# Designing an antibody Fv against a DUF1330 protein

The target is a DUF1330 domain-containing protein from Hyphomicrobiales.

Target sequence: MPAYVVIEVEVTEPAAYEEYRSQVPATIQKHGGKPLARGFTERLEGDTPFDRMSVIEFPDAETARTWFGSDEVRILNAMRQKSARSSAKLIVPS

Starting Fv, with each chain numbered sequentially: VH: QVQLQQPGTELVKPGASVKLSCKASGYTFTNYAMHWVKQRPGQGLEWIGHIRPKYDFTNYNEKFKRMATLTVDKSSSTAYMQLSSLTSEDSAVYYCARAHRYQEYIMDYWGQGTSVTVSS VL: EIQMTQTTSSLSASLGDRVTISCRASQDVFKFLNWYQQKPDGTVKLLIYYANRLQSGVPSRFSGSGSGTDYSLTISNLEQEDIATYFCQQDQLDPFTFGGGTKLEIK

Predicted starting complex, target first:
């Protein structure tokens, strides 16, 4: 059952964020993830600060958790947290 | 009507620098990234990099990082690319291209290109 | 970096023909694949983005398809104004690379 990771950001330090952004796609591929969508978002409603979103599909929730918790990605997540307001959420299949 | 205006030609001596301009009109300049693309005669296209005018932030193709510098002047809605230490391999047409509003790596409007010739 | 290959560098076809131009990526680009048209005068326009989405103002005789590593651009009912060179480009991974181009001529 596929699982989905949704990452939302508002960039606060562009140079540091780019170091994160440029490196993370290779880690997704290495762990068998598929980038489904990304980009700047159009606000339909609400007032959250996030203006970028990524949606990533994984074969199952265990794979998504292993990717997100891997040593390589934990370093990248720290870069993201220093350079952006962000959230990361996992949609676990039923 | 989106327009990206580039000068037609530039003649440059080997080892010199050139600063290419791209004047934008017909949209809010700071809301869109600007890409730069190289095309040598009879060859394909190479992505050089892009700049986000709102943050004055740049991202470069590593191949061009040592010789290309991207800047903007927000007050005149103009993007610039400076090319330094030019050789004959740098003779090419150089395009500026605006990013799509939501998909910043898609180039939805292009300038006509500037033909740069490097010769002694 | 991801290499983009357009094995056909030149293609001749007759007015009214259906023409298919191929593009292959060195690895999966997950439909992050765009098509550009460069006219003989150097003018470049976006035709297709995200593999199969038609850019505003582009005639409906242009279409894109593909997934994974294999993509194509199809021009139905070929017209004189379609004389151009067609480039694919991936935007999955930096640096965003282009195919070598396919020059389309009318015979």
């Amino acid at each position: 059952m596929p699982a989905y990771v949704v990452i939302e950001v508002e960039v606060t330090e562009p140079a540091a964020y780019e170091e994160y952004r440029s490196q993370v796609p290779a880690t997704i591929q290495k762990h068998g993830g598929k980038p489904l969508a990304r980009g700047f978002t159009e606000r339909l409603e609400g007032d959250t600060p996030f203006d970028r979103m990524s949606v990533i599909e994984f074969p199952d929730a265990e794979t998504a958790r292993t990717w997100f918790g891997s040593d390589e990605v934990r370093i990248l997540n720290a870069m993201r947290q220093k350079s952006a307001r962000s959230s990361a959420k996992l949609i676990v299949p039923s | 009507q989106v327009q990206l205006q580039q000068p037609g030609t530039e003649l440059v001596k080997p080892g010199a620098s050139v600063k290419l301009s791209c004047k934008a009109s017909g949209y809010t300049f700071t809301n869109y990234a600007m890409h730069w693309v190289k095309q040598r005669p009879g060859q394909g296209l190479e992505w050089i990099g892009h700049i986000r005018p709102k943050y004055d932030f740049t991202n470069y193709n590593e191949k061009f990082k040592r010789m290309a510098t991207l800047t903007v002047d927000k007050s005149s809605s103009t993007a610039y690319m400076q090319l330094s230490s030019l050789t004959s391999e740098d003779s090419a047409v150089y395009y500026c291209a605006r990013a799509h509003r939501y998909q910043e790596y898609i180039m939805d409007y292009w300038g006509q290109g500037t033909s740069v010739t490097v010769s002694s | 970096e991801i290499q983009m290959t357009q094995t056909t560098s030149s293609l001749s076809a007759s007015l009214g023909d259906r023409v298919t131009i191929s593009c292959r990526a060195s690895q999966d680009v997950f439909k992050f694949l765009n098509w550009y048209q460069q006219k003989p005068d150097g003018t470049v326009k976006l035709l297709i983005y995200y593999a199969n989405r038609l850019q505003s103002g582009v005639p409906s005789r242009f279409s894109g398809s593909g997934s994974g590593t294999d993509y194509s651009l199809t021009i139905s009912n070929l017209e004189q104004e379609d004389i151009a060179t067609y480039f694919c480009q991936q935007d999955q991974l930096d640096p965003f690379t282009f195919g070598g181009g396919t020059k389309l001529e009318i015979k």

Every structure and verdict here comes from computation, and no affinity has been measured.

## 1. VH 104 and VL 91

Problem: What happens on changing VH glutamate 104 to tryptophan and VL aspartate 91 to glutamine?

Solution: The mutant is predicted to bind far more weakly, so the starting design remains the baseline. There, VH Glu104 in CDR-H3 lies against target Phe40 and forms a salt bridge with target Arg52, while VL Asp91 in CDR-L3 pairs with target Arg38. The mutant cannot be placed reliably, perhaps because it removes negative charges that complement these arginines.

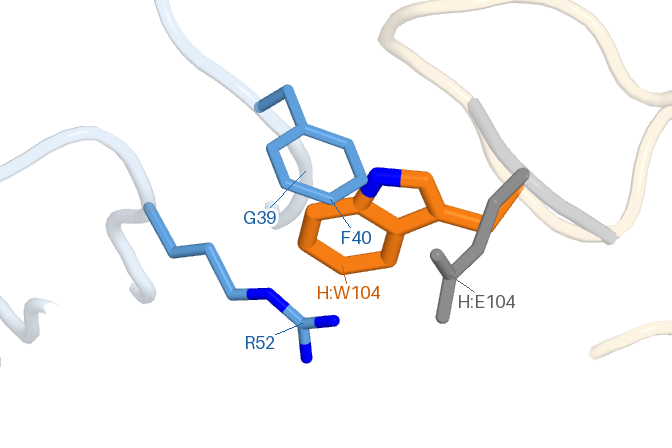
VH glutamate 104 to tryptophan, laid onto the earlier pose near target Gly39, Phe40 and Arg52, with the old side chain gray, the new one orange and target residues blue. Only one of the repeated predictions is pictured each time, with dashes for its possible hydrogen bonds; the text follows the consensus of the predictions, so the two can differ.

## 2. VH 52, VH 55 and VL 92

Problem: How does the Fv fare with VH arginine 52 to glutamate, VH tyrosine 55 to phenylalanine and VL glutamine 92 to tyrosine?

Solution: It comes out ahead in the prediction and becomes the baseline. In CDR-H2, VH Arg52 sat near the like charge of target Arg52, and glutamate turns that encounter into a salt bridge. VH Phe55 keeps the contact with target Pro14.

VL Gln92 only grazed the target, whereas tyrosine rests on target Pro25, Gln29 and Pro35 and hydrogen-bonds to Gln29, which loses its bond to VL Gln27. Both charge matching and fuller packing plausibly contribute.

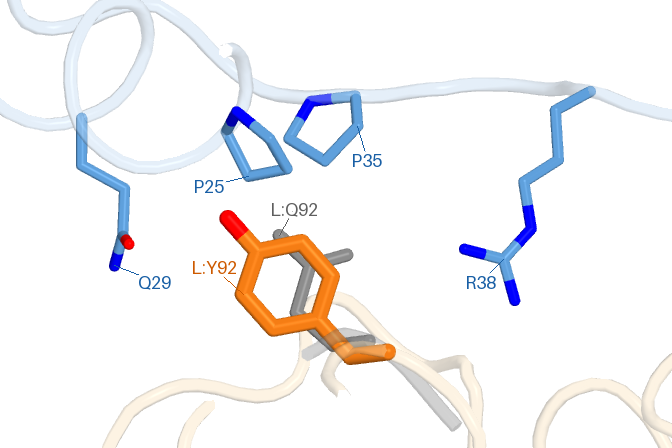
VL glutamine 92 to tyrosine, with target Pro25, Gln29, Pro35 and Arg38.

## 3. VL 53 and VL 94

Problem: What follows from VL arginine 53 to asparagine and VL aspartate 94 to asparagine?

Solution: Tighter binding is predicted, and both mutations carry forward. VL 53, in CDR-L2, makes no lasting contact in either form. VL Asp94 paired with target Arg21 but also sat near the negative target Glu18, and asparagine engages neither. VH Glu104 now pairs with Arg21, while VL Tyr92 stops packing against target Gln29. Relieving repulsion while keeping a partner for Arg21 may explain the gain, though neither mutation is tested alone.

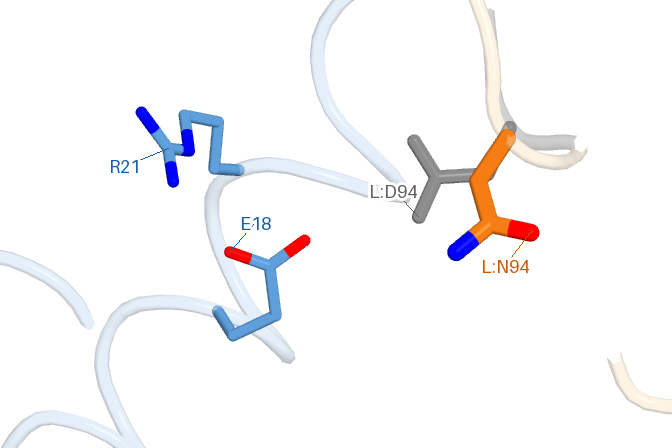
VL aspartate 94 to asparagine, with target Glu18 and Arg21.

## 4. VH 58 and VH 101

Problem: What is the effect of VH threonine 58 to glycine with VH arginine 101 to proline?

Solution: The pair is predicted to be harmless but no improvement, and the baseline stays. VH 58 has no persistent contact, and VH 101 only brushes target Phe40, before and after. Elsewhere, VH Phe55 gains packing on target Val11 and VH Gln103 on target Arg38, while VH Tyr102 loses its packing along target Phe40, Thr41 and Glu42. These shifts may cancel.

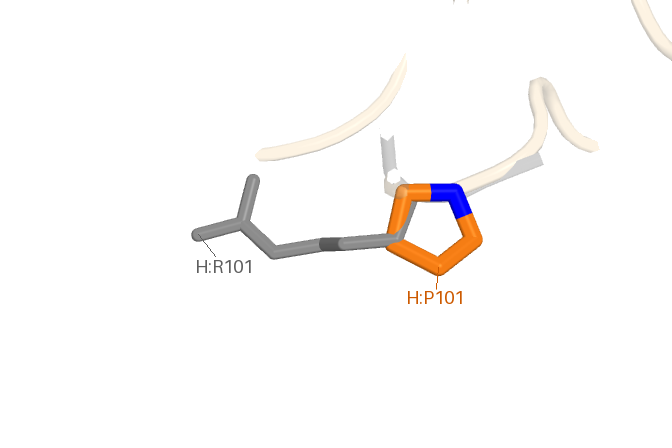
VH arginine 101 to proline, with no target residue close enough to draw.

## 5. VH 102, VL 50 and VL 92

Problem: What comes of VH tyrosine 102 to arginine, VL tyrosine 50 to tryptophan and VL tyrosine 92 to tryptophan?

Solution: This mutant falls far behind in the prediction and is dropped. VH Arg102 keeps the backbone hydrogen bond to target Phe40, adds one to the Thr41 backbone and pairs with Glu42, but loses tyrosine's packing on Phe40 and Thr41. VL Trp50 trades a bond to the target Leu36 backbone for packing on Ala37 and Arg38. VL Trp92 keeps the target proline contacts and also engages Gln29. The new contacts apparently fail to compensate for those lost.

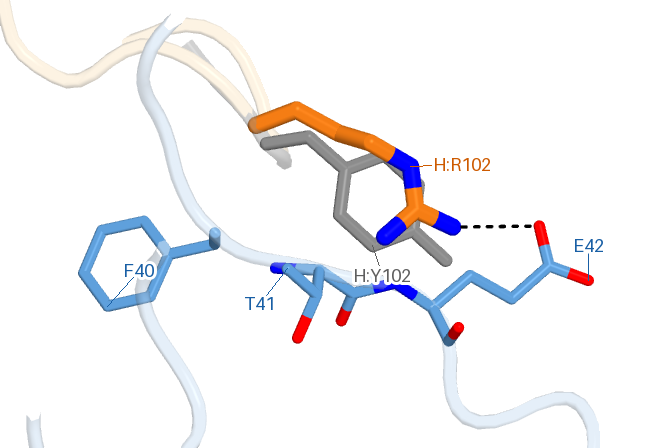
VH tyrosine 102 to arginine, with target Phe40, Thr41 and Glu42.

## 6. VL 92 and VL 93

Problem: How do VL tyrosine 92 to phenylalanine and VL leucine 93 to tyrosine affect the complex?

Solution: They are predicted to be very harmful, and the baseline stands. VL Phe92 still covers target Pro25 and Pro35. VL Tyr93 keeps leucine's contact with Pro25 and adds a hydrogen bond to target Gln29. VL Tyr50 loses its bond to the target Leu36 backbone, but the contacts hardly explain so large a drop.

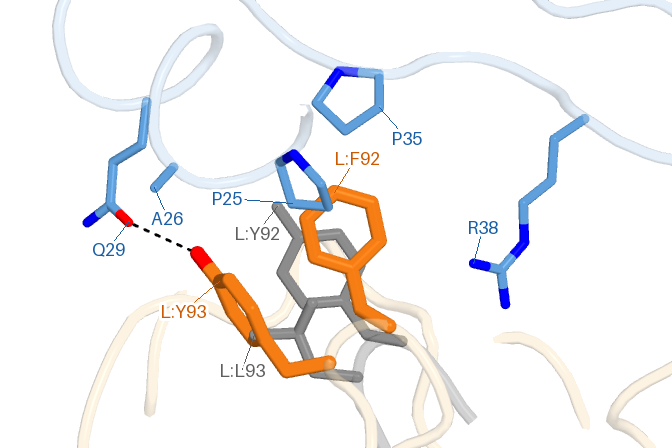
VL tyrosine 92 to phenylalanine and leucine 93 to tyrosine, with target Pro25, Gln29 and Pro35.

## 7. VH 52 and VL 27

Problem: Where do VH glutamate 52 to tryptophan and VL glutamine 27 to tyrosine leave the design?

Solution: It is predicted to bind more weakly, so neither is kept. In this baseline, VH Glu52 only skims target Arg52, and VL Gln27 in CDR-L1 only skims target Gln29. The new rings pack on target Phe40 and Gln29, respectively. A negative charge near target Arg52 may be worth more than that packing, even without a steady salt bridge.

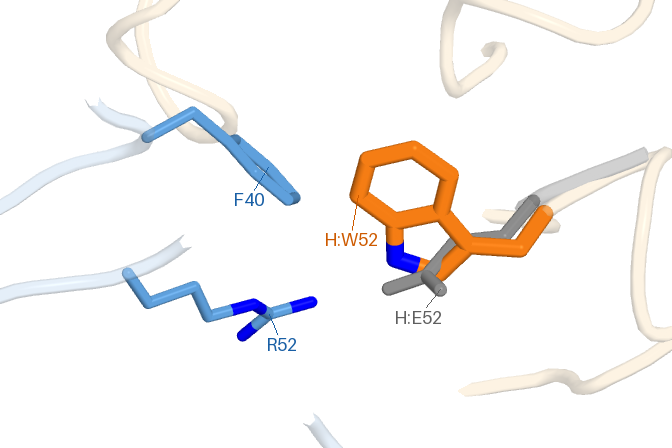
VH glutamate 52 to tryptophan, with target Phe40 and Arg52.

## 8. VH 32 and VH 58

Problem: What do VH tyrosine 32 to histidine and VH threonine 58 to glycine do together?

Solution: They are predicted to be helpful, and this mutant becomes the baseline. Neither position, in CDR-H1 and CDR-H2 respectively, holds a contact before or after. VH Phe55 gains packing on target Val11 and VL Tyr92 regains it on target Gln29, while VH Glu104 releases target Arg52. The effect is presumably indirect. The Val11 contact also accompanies VH Gly58 in mutant 4, suggesting that glycine lets CDR-H2 settle differently.

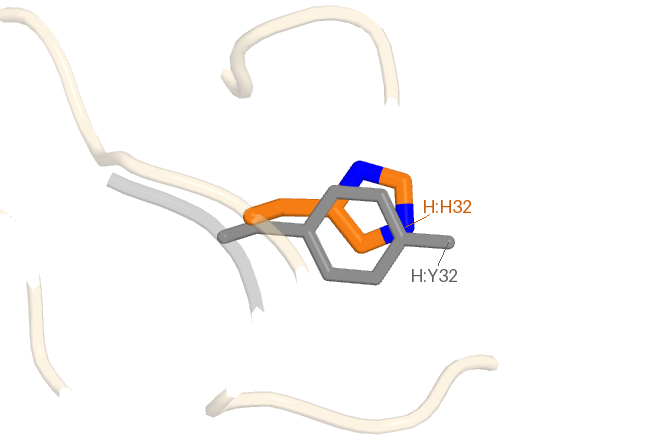
VH tyrosine 32 to histidine, with no target residue close enough to draw.

## 9. VH 52 and VH 57

Problem: How does CDR-H2 respond to VH glutamate 52 to tyrosine and VH phenylalanine 57 to leucine?

Solution: The mutant comes out behind in the prediction and is set aside. VH Tyr52 exchanges the salt bridge with target Arg52 for packing on target Phe40 and a hydrogen bond to Arg21. VH Leu57 keeps target Pro14 and Ala15 but no longer reaches Glu18. VH Asn59 also loses hold of Glu18, VH Phe55 leaves target Val11, and VH Glu104 now sits near Glu18's like charge. Poorer charge matching and thinner packing probably share the blame.

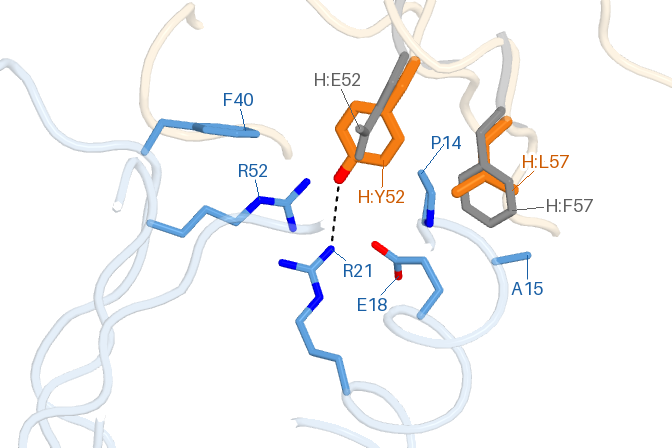
VH glutamate 52 to tyrosine and phenylalanine 57 to leucine, with target Pro14, Ala15, Glu18, Arg21, Phe40 and Arg52.

## 10. VH 102 and VH 104

Problem: What results from VH tyrosine 102 to serine and VH glutamate 104 to lysine?

Solution: Much weaker binding is predicted, and the baseline is retained. VH Tyr102 lay along target Phe40, Thr41 and Glu42, and VH Glu104 touched Phe40 and paired with target Arg21. No dependable binding arrangement emerges for the mutant. Serine offers little packing surface, and lysine would be expected to repel the nearby target arginines.

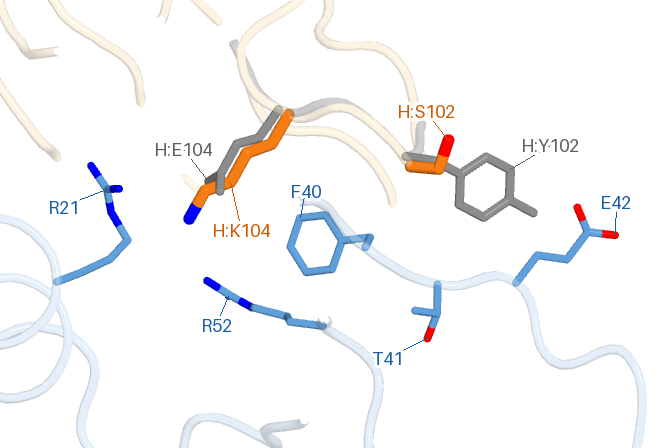
VH tyrosine 102 to serine and glutamate 104 to lysine, with target Arg21, Phe40, Thr41, Glu42 and Arg52.

## 11. VH 55 and VH 57

Problem: What if the mutations are VH phenylalanine 55 to lysine and VH phenylalanine 57 to valine?

Solution: The prediction puts this mutant far behind, and it is discarded. VH Lys55 still touches target Pro14 but replaces packing on Val11 with a hydrogen bond to its backbone. The short VH Val57 retains Pro14 and loses target Ala15 and Glu18. This largely nonpolar patch seems better covered by broad rings.

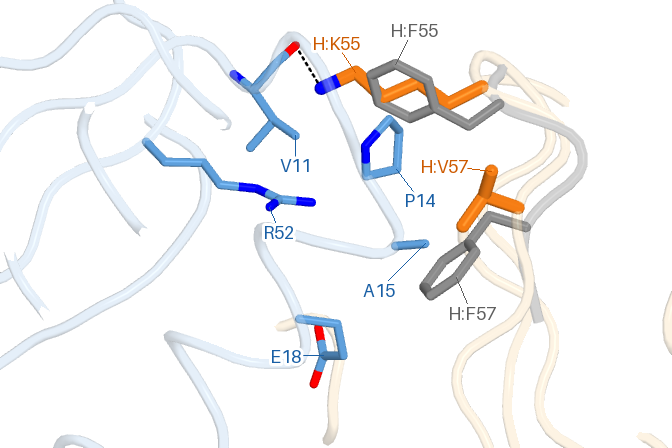
VH phenylalanine 55 to lysine and phenylalanine 57 to valine, with target Val11, Pro14, Ala15 and Glu18.

## 12. VH 57, VH 102 and VH 108

Problem: How do VH phenylalanine 57 to leucine, VH tyrosine 102 to glycine and VH aspartate 108 to serine play out?

Solution: Together they are predicted to be severely harmful, so the baseline holds. The model cannot position the mutant with confidence. VH Asp108 had no stable contact, but VH Phe57 covered the target helix at Pro14, Ala15 and Glu18, and VH Tyr102 lay along target Phe40 to Glu42. Losing both rings likely weakens separate anchors at once.

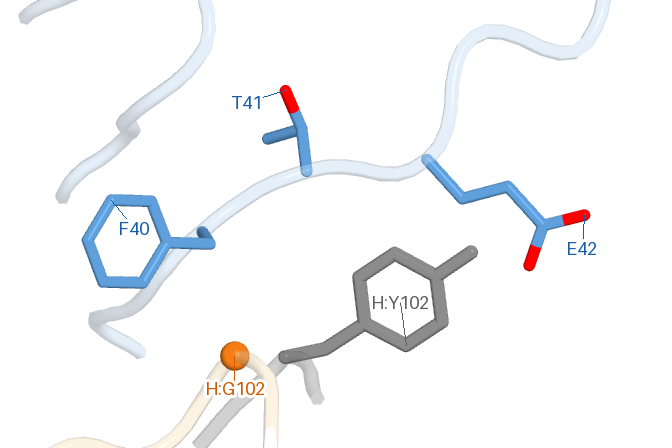
VH tyrosine 102 to glycine, with target Phe40, Thr41 and Glu42.

## 13. VH 102, VL 27 and VL 93

Problem: What happens with VH tyrosine 102 to arginine, VL glutamine 27 to arginine and VL leucine 93 to lysine?

Solution: The mutant is predicted to bind much more weakly and is not kept. VH Arg102 pairs with target Glu42 but loses the packing on Phe40 and Thr41 and the backbone bond to Phe40. VL Arg27 hydrogen-bonds to target Gln29, which VL Tyr92 releases. VL Lys93 abandons target Pro25, and VH Gln103 loses its bond to the target Arg38 backbone. Contacts gained elsewhere do not rescue it, and added positive charge may suit this arginine-rich surface poorly.

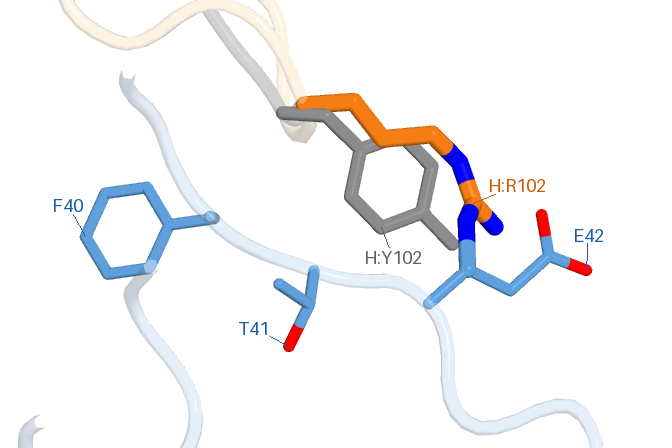
VH tyrosine 102 to arginine, with target Phe40, Thr41 and Glu42.

## 14. VH 102 and VL 92

Problem: How does VH tyrosine 102 to tryptophan perform alongside VL tyrosine 92 to leucine?

Solution: The pair comes out behind in the prediction, leaving the baseline in place. VH Trp102 reproduces tyrosine's contacts. VL Leu92 makes a backbone hydrogen bond to target Arg38 but gives up Pro25, Gln29 and Pro35. VH Glu104 switches from target Arg21 to Arg52, and VH Tyr105 gains packing on Arg21. The missing ring at VL 92 is a plausible cause, though it is not isolated.

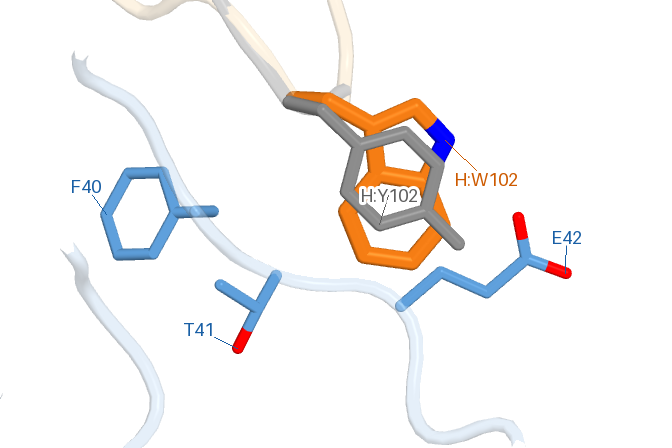
VH tyrosine 102 to tryptophan, with target Phe40, Thr41 and Glu42.

## 15. VH 101 and VL 92

Problem: What is the outcome of VH arginine 101 to asparagine and VL tyrosine 92 to phenylalanine?

Solution: Far weaker binding is predicted, and the baseline continues. VH 101 still only grazes target Phe40, and VH Glu104 regains its salt bridge to target Arg52. VL Phe92 preserves the packing but lacks the hydroxyl that bonded to target Gln29. That loss may contribute, although the contacts do not account for the size of the drop.

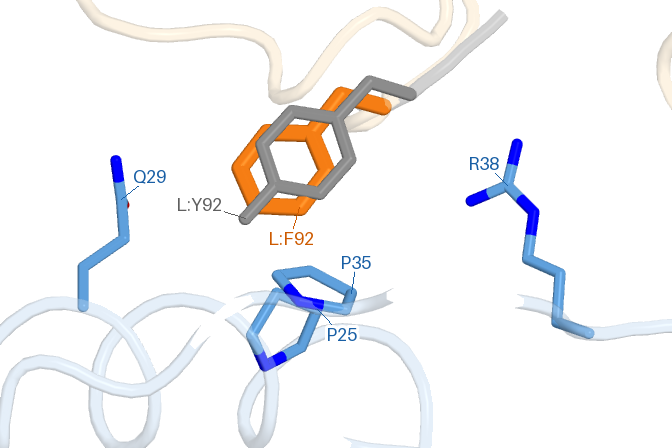
VL tyrosine 92 to phenylalanine, with target Pro25, Gln29, Pro35 and Arg38.

## 16. VH 55 and VL 32

Problem: What do VH phenylalanine 55 to isoleucine and VL phenylalanine 32 to tryptophan bring?

Solution: They are predicted to be harmful and are left out. VH Ile55 keeps target Pro14 but loses Val11. In CDR-L1, VL Trp32 still meets target Arg38, adds Ala37 and swaps packing on Pro35 for a bond to its backbone. VH Glu104 regains target Arg52, but VL Tyr50 loses its bond to the target Leu36 backbone, possibly displaced by the larger ring.

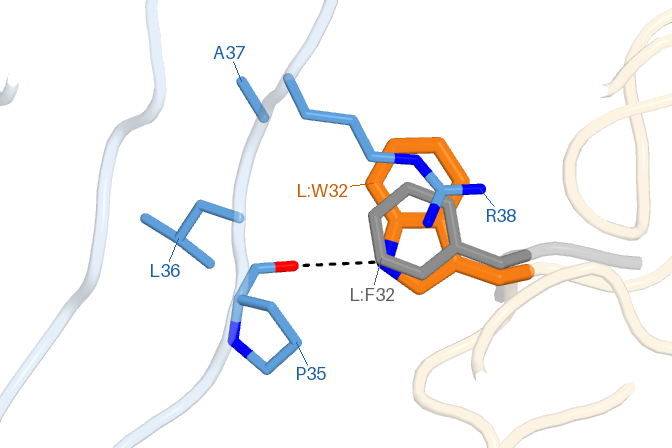
VL phenylalanine 32 to tryptophan, with target Pro35, Leu36, Ala37 and Arg38.

## 17. VH 55, VH 101 and VL 92

Problem: How do VH phenylalanine 55 to lysine, VH arginine 101 to glutamate and VL tyrosine 92 to phenylalanine combine?

Solution: The mutant trails in the prediction, and the baseline is unchanged. VH Lys55 keeps target Val11 but loses Pro14, and VL Phe92 keeps target Pro25 and Pro35 but loses Gln29. VH 101 stays marginal to target Phe40, while VH Glu104 again pairs with target Arg52. Reduced coverage by both chains is a likely explanation.

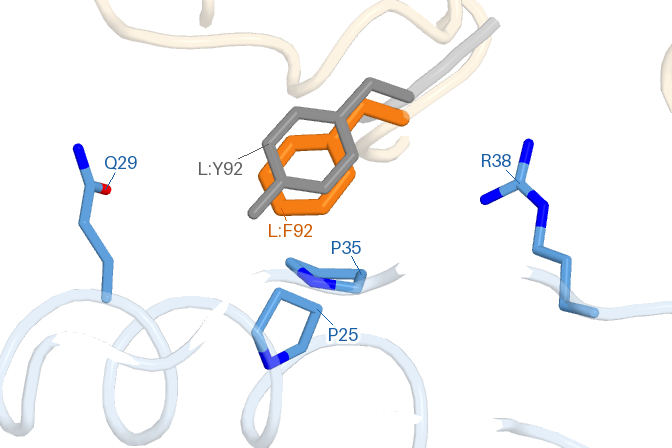
VL tyrosine 92 to phenylalanine, with target Pro25, Gln29, Pro35 and Arg38.

## What this target wants

Mutant 8 is the best design overall, with a confidently modelled interface, and is predicted to bind far more tightly than the start. It carries His32, Glu52, Phe55 and Gly58 in VH, and Asn53, Tyr92 and Asn94 in VL.

Final sequence: VH: QVQLQQPGTELVKPGASVKLSCKASGYTFTNHAMHWVKQRPGQGLEWIGHIEPKFDFGNYNEKFKRMATLTVDKSSSTAYMQLSSLTSEDSAVYYCARAHRYQEYIMDYWGQGTSVTVSS VL: EIQMTQTTSSLSASLGDRVTISCRASQDVFKFLNWYQQKPDGTVKLLIYYANNLQSGVPSRFSGSGSGTDYSLTISNLEQEDIATYFCQQDYLNPFTFGGGTKLEIK

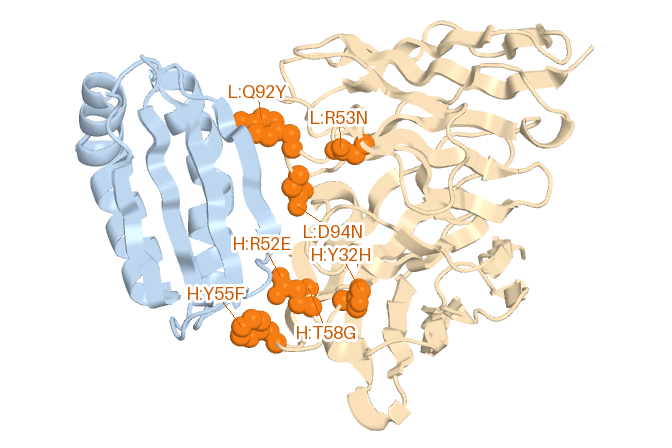
The whole final complex, with the target pale blue, the Fv pale orange and side chains that differ from the start as orange spheres.

The predictions favor acidic partners for the target's arginines: VH Glu52 for Arg52, VH Glu104 for Arg21 and VL Asp91 for Arg38. A neutral residue seems preferable at VL 94, near target Glu18.

They also favor aromatic coverage. VH Phe55 and Phe57 cover the target from Val11 to Glu18, and VH Tyr102 lies along target Phe40 to Glu42. VL Phe30, Phe32 and Tyr92, joined by Leu93, cover the patch around target Pro25, Gln29 and Pro35. Hydrogen bonds from VH Asn59, Gln103 and Tyr105 and from VL Tyr50 and Tyr92 complete the interface.

Because mutations are always tested in groups, individual preferences remain inferences. With that limit, the predictions argue against replacing the contact rings with small or positive side chains, removing the acids that face arginines, and adding bulk merely to gain contacts.